The target is an RNA-binding protein, or possibly one domain of it, from an unclassified Elusimicrobiota bacterium.

Target sequence: MLTPAKDIVKKLLAQYGINNETYALYDVWNKELGKIAKKARMIGKTGGTILVHVDNPIYKQELTIRKKEFIKKINDHFGRRIVDDIKIVKKETSAEK

Starting design, an 82-residue minibinder: QIFFFPALAKGSDGSFPGKDPKELIKFFYKLLIPVSKKVYKILIKQYKDSPDRKEAVKKKFKETIKELYETMTEFLKFILKQ

Folding the sequences together gives this model.
């Protein structure tokens, strides 16, 4: 009937990406993408697709060209296929979350 | 599942503050207020028809904030061990 406190907290923190799985992905993203990771911000993930915001056209193009390389590096790190695609998105939707 | 890193500050580039303990602690304190407000909104709705709504929400809110603190502390420990 009523949602336990642990489940409320887990669900809310997951909306902010606060869990071990998300941090591990963030850590690998920074390790494998190097300089690109500083300007190509991972803003979300849906299924196997990482959502990324990139303002700089040079890094946008480099990420696009090397997309498959980065996906392979990430999946190799985890020893399984957790990422299928990296999608560059516009950050014009709600920022108040 | 979609998540947003961290959606609390307008204009944020969405990156974690790295592994600097001081910056990680500041980041987590910035989240406590907005997350606590969402907890309260959820509990008010959850206990909408409860006869002792005010006391039920108060009790559950305290329990849930304690769980929030414990969970964030465990997450901070995990980050710092990496």
């Amino acid at each position: 009937m009523l949602t336990p406190a642990k489940d409320i907290v887990k669900k809310l923190l997951a909306q902010y990406g606060i869990n071990n799985e998300t941090y591990a992905l963030y850590d690998v993203w920074n390790k494998e993408l190097g300089k690109i990771a500083k300007k190509a911000r991972m803003i979300g993930k849906t299924g196997g697709t990482i959502l990324v915001h990139v303002d700089n056209p040079i890094y946008k193009q480099e990420l696009t060209i090397r997309k498959k390389e980065f996906i392979k590096k990430i999946n190799d790190h985890f020893g399984r296929r957790i990422v299928d695609d990296i999608k560059i998105v516009k950050k014009e939707t709600s920022a108040e979350k | 599942q979609i998540f947003f890193f961290p959606a609390l500050a307008k204009g944020s580039d969405g990156s974690f503050p790295g592994k600097d303990p001081k910056e990680l602690i500041k980041f987590f304190y910035k989240l406590l207020i907005p997350v606590s407000k969402k907890v309260y909104k959820i509990l008010i709705k959850q206990y909408k028809d409860s006869p002792d709504r005010k006391e039920a929400v108060k009790k559950k809110f305290k329990e849930t904030i304690k769980e929030l603190y414990e969970t964030m502390t465990e997450f901070l420990k995990f980050i710092l061990k990496q």

The site spans a helical face of the target, including Val9, Leu12, Leu13, Tyr16 and Tyr23, and a strand from Arg41 to Thr46. The binder's second and third helices cover that face, while its N-terminus makes backbone hydrogen bonds to the strand. All structures and outcomes here are computed, and none has been tested experimentally.

Every mutation is on the binder. Each mutant is built from and compared with the running best, initially the starting design, and its mutations carry forward only if it takes over.

## Positions 46 and 71

With lysine in place of Gln46 and glutamate in place of Thr71, predicted binding remains comparable. Glu71 forms salt bridges with target Lys6 and Lys10 but leaves Leu13, and Lys46 loses the hydrogen bond to target Thr3. Gains and losses may cancel.

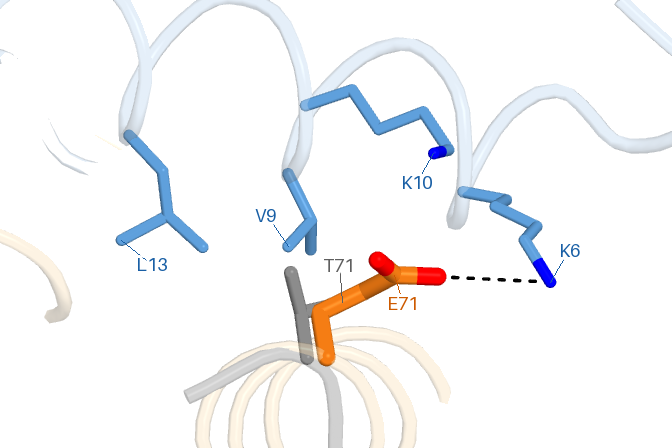
Glutamate in place of Thr71 near target Lys6, Val9, Lys10 and Leu13, with the old side chain gray, the new orange and target residues blue. The close-ups each come from a single predicted structure, whose polar contacts are dashed; only those that persist from model to model count as bonds in the text.

## Positions 4 and 38

The mutant with tyrosine in place of Phe4 and phenylalanine in place of Lys38 is modelled as a far weaker binder. No reliable complex emerges to explain why, though phenylalanine cannot reproduce Lys38's hydrogen bond to target Tyr16.

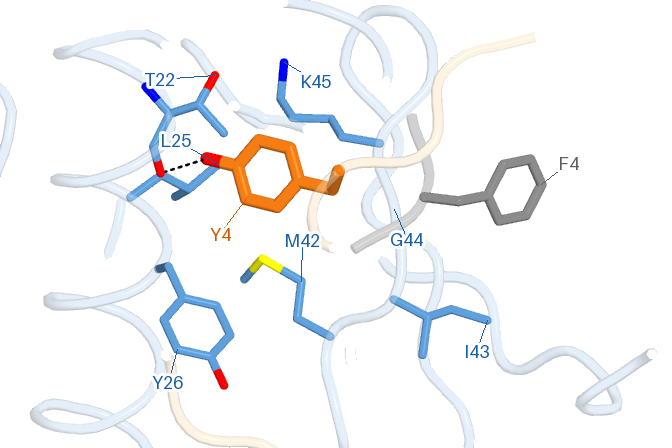
Tyrosine in place of Phe4, with target Thr22, Tyr26 and Met42 to Lys45.

## Positions 4 and 19

Provided histidine is in place of Phe4 and leucine in place of Lys19, the binder's hold is predicted to loosen. Leu19 reaches target Ile43, but the binder shifts and position 4 loses its backbone hydrogen bond to target Gln15, perhaps outweighing that gain.

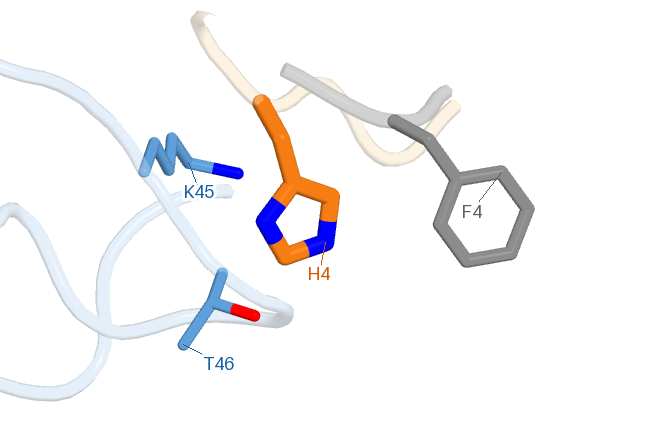
Histidine in place of Phe4, with target Lys45 and Thr46.

## Positions 13 and 74

With glutamate in place of Asp13 and arginine in place of Glu74, predicted binding improves, giving a new running best. Position 13 lets go of target Arg41, and Arg74 only grazes target Tyr23. The benefit may be indirect: the binder resettles, bringing Phe75 against target Thr22, and Phe78 and Ile79 against target Tyr26.

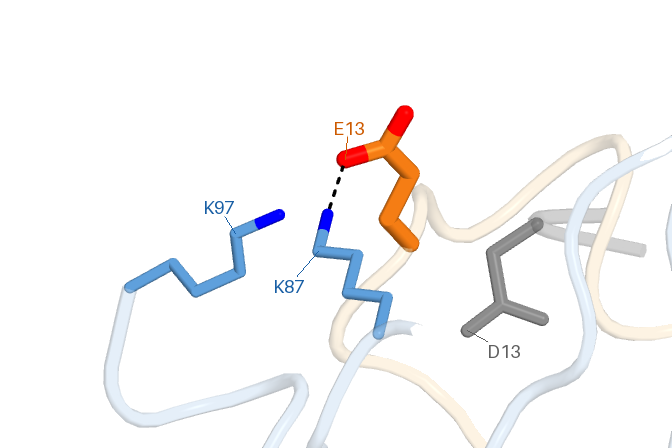
Glutamate in place of Asp13, with target Lys87 and Lys97.

## Positions 13 and 79

The mutant with aspartate back in place of Glu13 and phenylalanine in place of Ile79 is modelled as a far weaker binder. Asp13 does not regain target Arg41. Position 79 trades target Tyr26 for Tyr23, and Phe75 leaves target Thr22, suggesting that the new seating is disturbed.

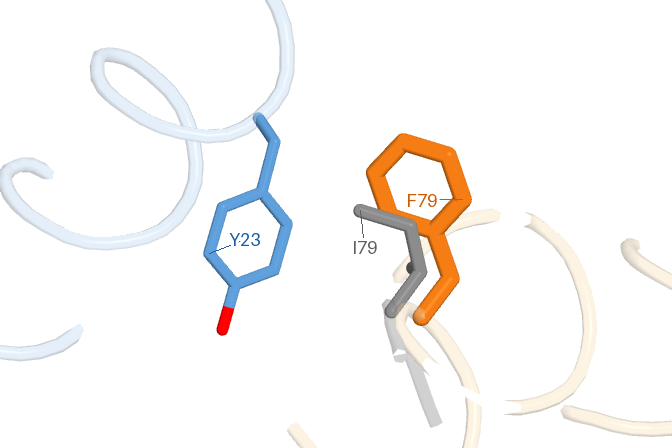
Phenylalanine in place of Ile79, with target Tyr23.

## Positions 31 and 63

Provided glycine is in place of Leu31 and lysine in place of Glu63, the hold is expected to loosen. Glycine gives up the packing against target Tyr16 and may destabilize the second helix, while Lys63 only brushes target Ala5, which Glu63 covered.

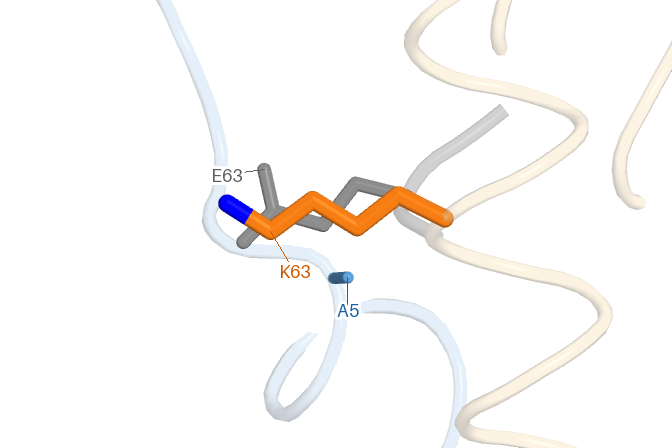
Lysine in place of Glu63, with target Ala5.

## Positions 2 and 71

With asparagine in place of Ile2 and glutamine in place of Thr71, predicted binding stays comparable. Asn2 gives up close packing on target Thr46. Gln71 keeps target Val9 and exchanges Leu13 for a hydrogen bond to the Lys6 backbone, apparently an even trade overall.

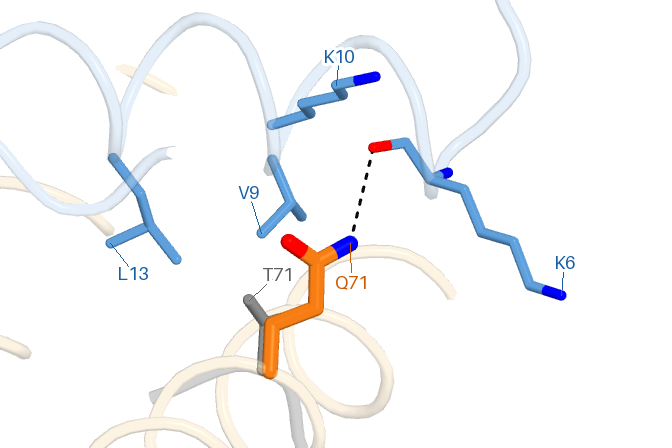
Glutamine in place of Thr71, with target Lys6, Val9, Lys10 and Leu13.

## Positions 12 and 43

The mutant with tyrosine in place of Ser12 and isoleucine in place of Leu43 is modelled as a much weaker binder. Contacts do not explain this: position 12 has no lasting partner before or after, and position 43 still just skims target Ile8.

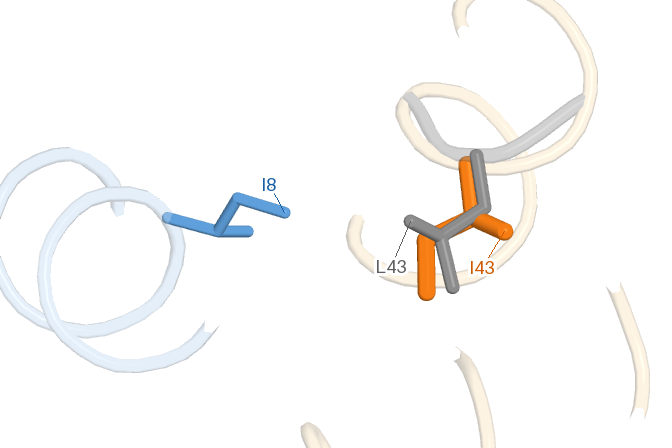
Isoleucine in place of Leu43, with target Ile8.

## Positions 3 and 16

Provided tryptophan is in place of Phe3 and valine in place of Phe16, the predicted grip holds. The larger ring moves from target Gly17, Thr22 and Lys45 to Leu51, while Val16 loses target Ile43. These loop positions appear adaptable.

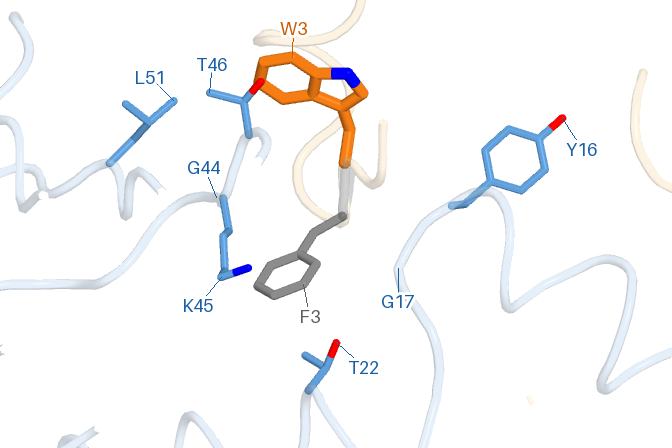
Tryptophan in place of Phe3, with target Gly17, Thr22, Lys45 and Leu51.

## Positions 78 and 82

With isoleucine in place of Phe78 and serine in place of Gln82, predicted binding deteriorates sharply. Ile78 keeps target Tyr23 and Ser82 meets target Asn30, but both smaller side chains leave target Tyr26. Covering that ring probably matters.

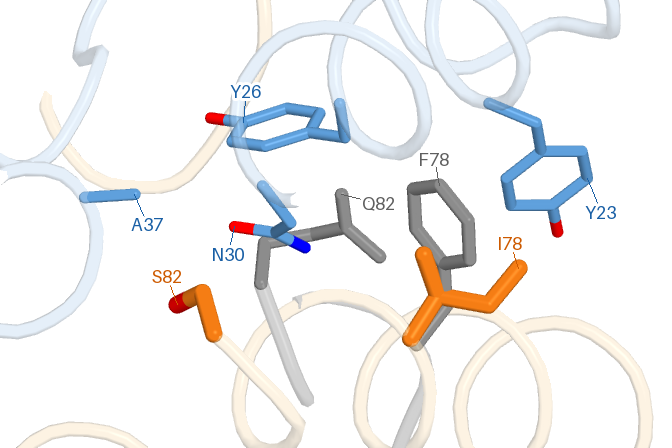
Isoleucine in place of Phe78 and serine in place of Gln82, with target Tyr23, Tyr26 and Asn30.

## Positions 1 and 2

The mutant with asparagine in place of both Gln1 and Ile2 is modelled as a stronger binder and becomes the running best. Contacts offer little explanation: Asn1 only grazes target Gly47, and Asn2 no longer packs against target Thr46. Asn2 brought no gain alongside Gln71, so context may matter.

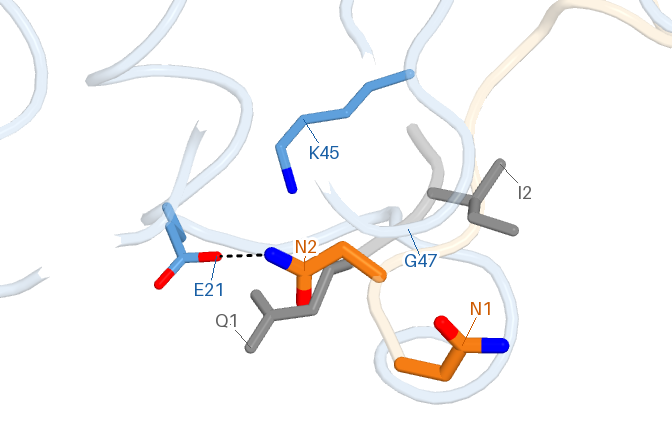
Asparagine in place of Gln1 and Ile2, with target Glu21, Lys45 and Gly47.

## Positions 6 and 75

Provided glycine is in place of Pro6 and tyrosine in place of Phe75, the hold is predicted to loosen greatly. Tyr75 leaves target Thr22 for Leu13 and Asn19, the binder shifts, and Phe78 and Gln82 lose target Tyr26. Either the added hydroxyl or glycine's flexibility could be responsible.

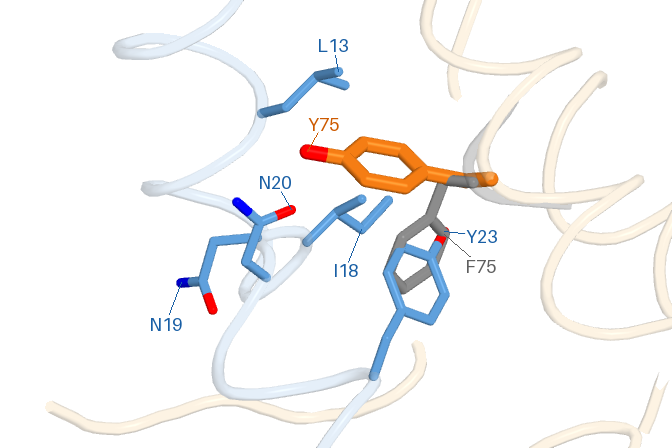
Tyrosine in place of Phe75, with target Leu13, Ile18, Asn19 and Tyr23.

## Positions 14 and 82

With tryptophan in place of Gly14 and glycine in place of Gln82, predicted binding deteriorates steeply. Trp14 finds no stable partner, and Gly82 loses the packing on target Tyr26 and hydrogen bonds to Asn30 and Arg41. The binder moves and Phe78 also leaves Tyr26, again implicating that patch.

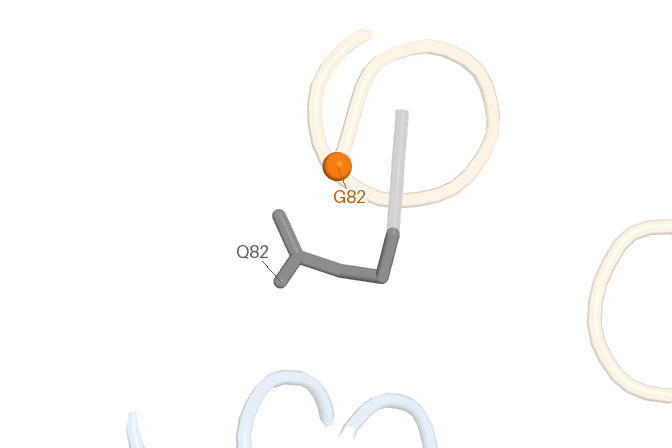
Glycine in place of Gln82, with no target residue near enough to draw.

## Positions 3 and 34

The mutant with isoleucine in place of Phe3 and valine in place of Pro34 is modelled as no different in binding. Ile3 gains a backbone hydrogen bond to target Lys45 and packing on Thr46, and Val34 brushes target Tyr16. Lys38's lost hydrogen bond to target Gln15 may offset this.

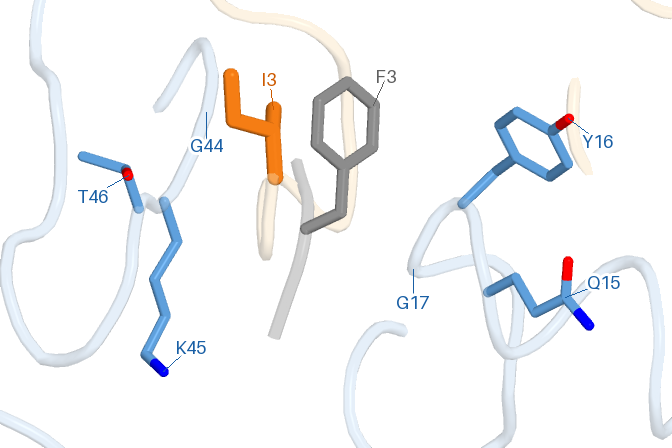
Isoleucine in place of Phe3, with target Gly17, Lys45 and Thr46.

## Positions 14 and 43

Provided alanine is in place of Gly14 and glycine in place of Leu43, the hold is expected to loosen drastically. The complex cannot be placed with confidence. Both original residues only skimmed the target, so they may instead support the binder's loop and helix structure.

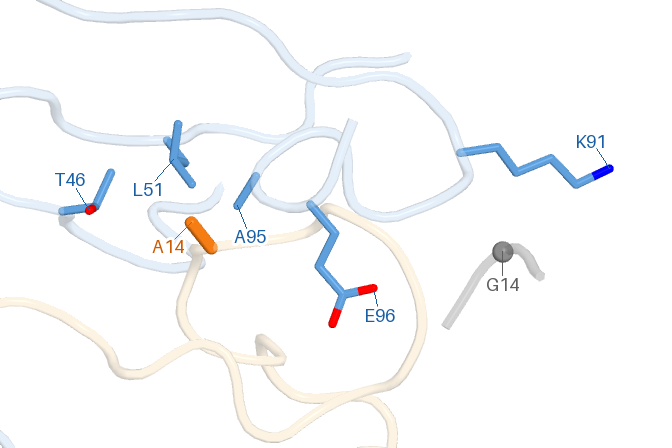
Alanine in place of Gly14, overlaid on the earlier pose, with target Thr46, Leu51 and Lys91.

## Positions 20 and 34

With glutamine in place of Asp20 and isoleucine in place of Pro34, predicted binding improves, and this mutant becomes the running best. Gln20 hydrogen-bonds to target Arg41, perhaps through its longer reach. Ile34 merely grazes target Tyr16, but removing proline may regularize the helix. Neighbouring Val35 gains target Leu13, and Asn1 now hydrogen-bonds to target Asn19 and Thr22.

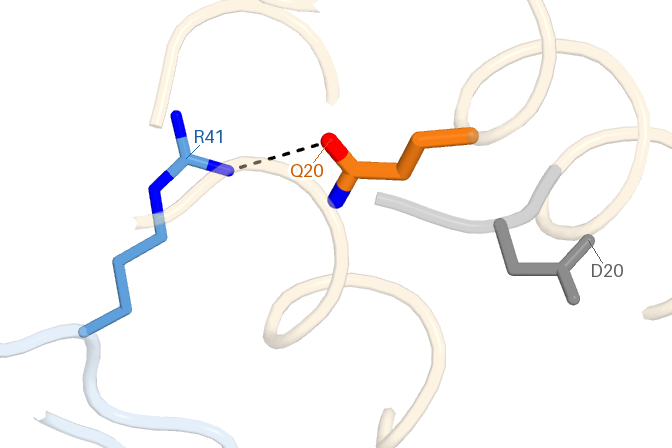
Glutamine in place of Asp20, with target Arg41.

## Positions 2 and 38

The mutant with leucine in place of Asn2 and arginine in place of Lys38 is modelled as a weaker binder. Arg38 keeps target Leu12 and Tyr16 and adds Gln15. However, Leu2 loses the hydrogen bonds to target Gly17 and Gly47, and Asn1 leaves target Asn19 and Glu21, suggesting an unseated N-terminus.

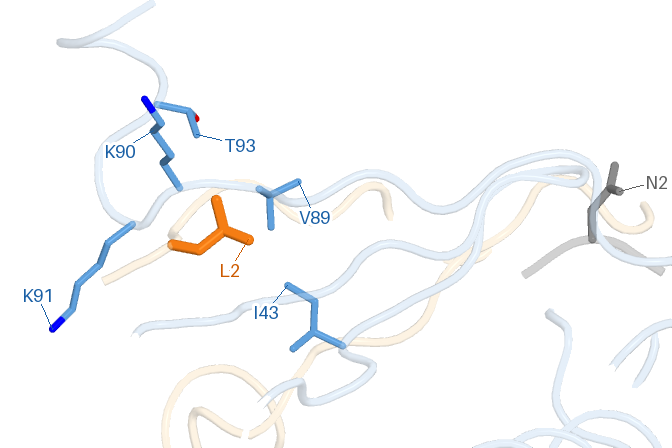
Leucine in place of Asn2, with target Ile43, Val89 and Lys91.

## Positions 60 and 64

Provided arginine is in place of Lys60 and methionine in place of Thr64, the hold is predicted to loosen. Arg60 preserves the hydrogen bond to the target's Thr3 backbone, but Gln46 loses its bond to Thr3. Met64 keeps target Ile8 and leaves Ala5. The larger side chains may fit poorly here.

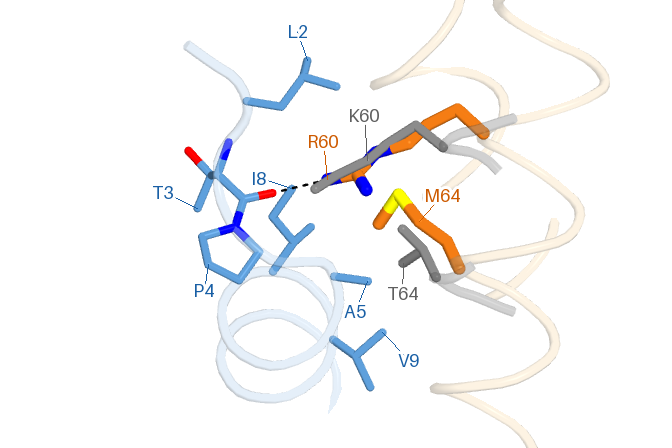
Arginine in place of Lys60 and methionine in place of Thr64, with target Thr3, Ala5 and Ile8.

## Positions 34 and 35

With tryptophan in place of Ile34 and phenylalanine in place of Val35, predicted binding deteriorates severely. Trp34 packs against target Tyr16, and Phe35 retains target Leu12, Leu13 and Tyr16, yet Asn1 loses target Asn19 and Glu21. The added bulk may disturb the fit farther away.

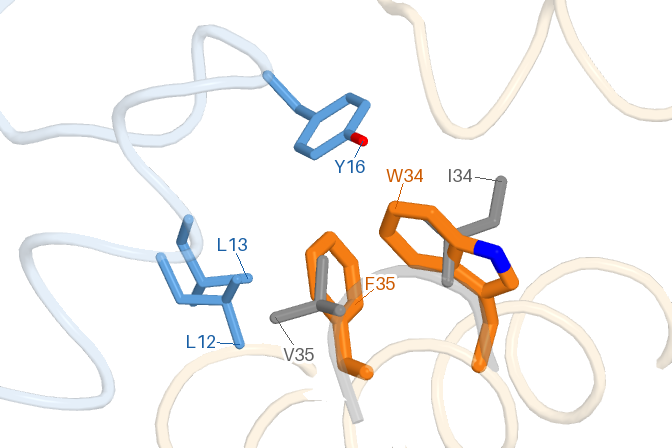
Tryptophan in place of Ile34 and phenylalanine in place of Val35, with target Leu12, Leu13 and Tyr16.

## The overall best

The best design carries Asn1, Asn2, Glu13, Gln20, Ile34 and Arg74. It is predicted to bind far better than the start, with a confidently modelled interface.

Final design: NNFFFPALAKGSEGSFPGKQPKELIKFFYKLLIIVSKKVYKILIKQYKDSPDRKEAVKKKFKETIKELYETMTRFLKFILKQ

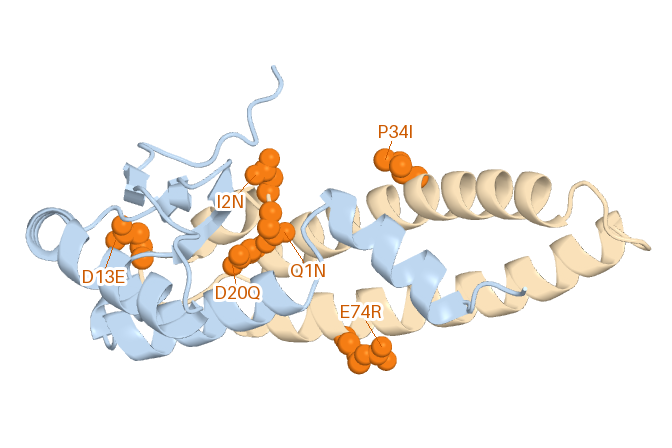
The final complex, target pale blue and binder pale orange, with side chains that differ from the start as orange spheres.

## What the target wants

Because mutations came in pairs, individual preferences remain inferences. The predictions favor medium-sized nonpolar side chains on the target's Val9, Leu12, Leu13 and Tyr16 face, supplied by binder Leu31, Val35, Ile42, Leu68 and Met72. Binder Lys38 adds a hydrogen bond to Tyr16, and position 71 tolerates varied polar residues. Around target Tyr23 and Tyr26, they favor binder Phe75, Phe78 and Ile79, with Gln82 also reaching target Asn30.

Near the target's strand, the predictions favor short amides at binder positions 1 and 2, backbone pairing through Phe3 and Phe5, Phe4 against target Ile43 and Leu51, and Gln20 toward target Arg41. Position 3 accepts several hydrophobic shapes. Binder Glu13 ends up near the like-charged target Asp55, so it may not be ideal.

The predictions disfavor uncovering target Tyr26, putting glycine into binder helices, and enlarging binder positions 34 and 35, or 60 and 64, together. They also favor keeping binder Gly14 and Leu43, despite their minimal contact with the target.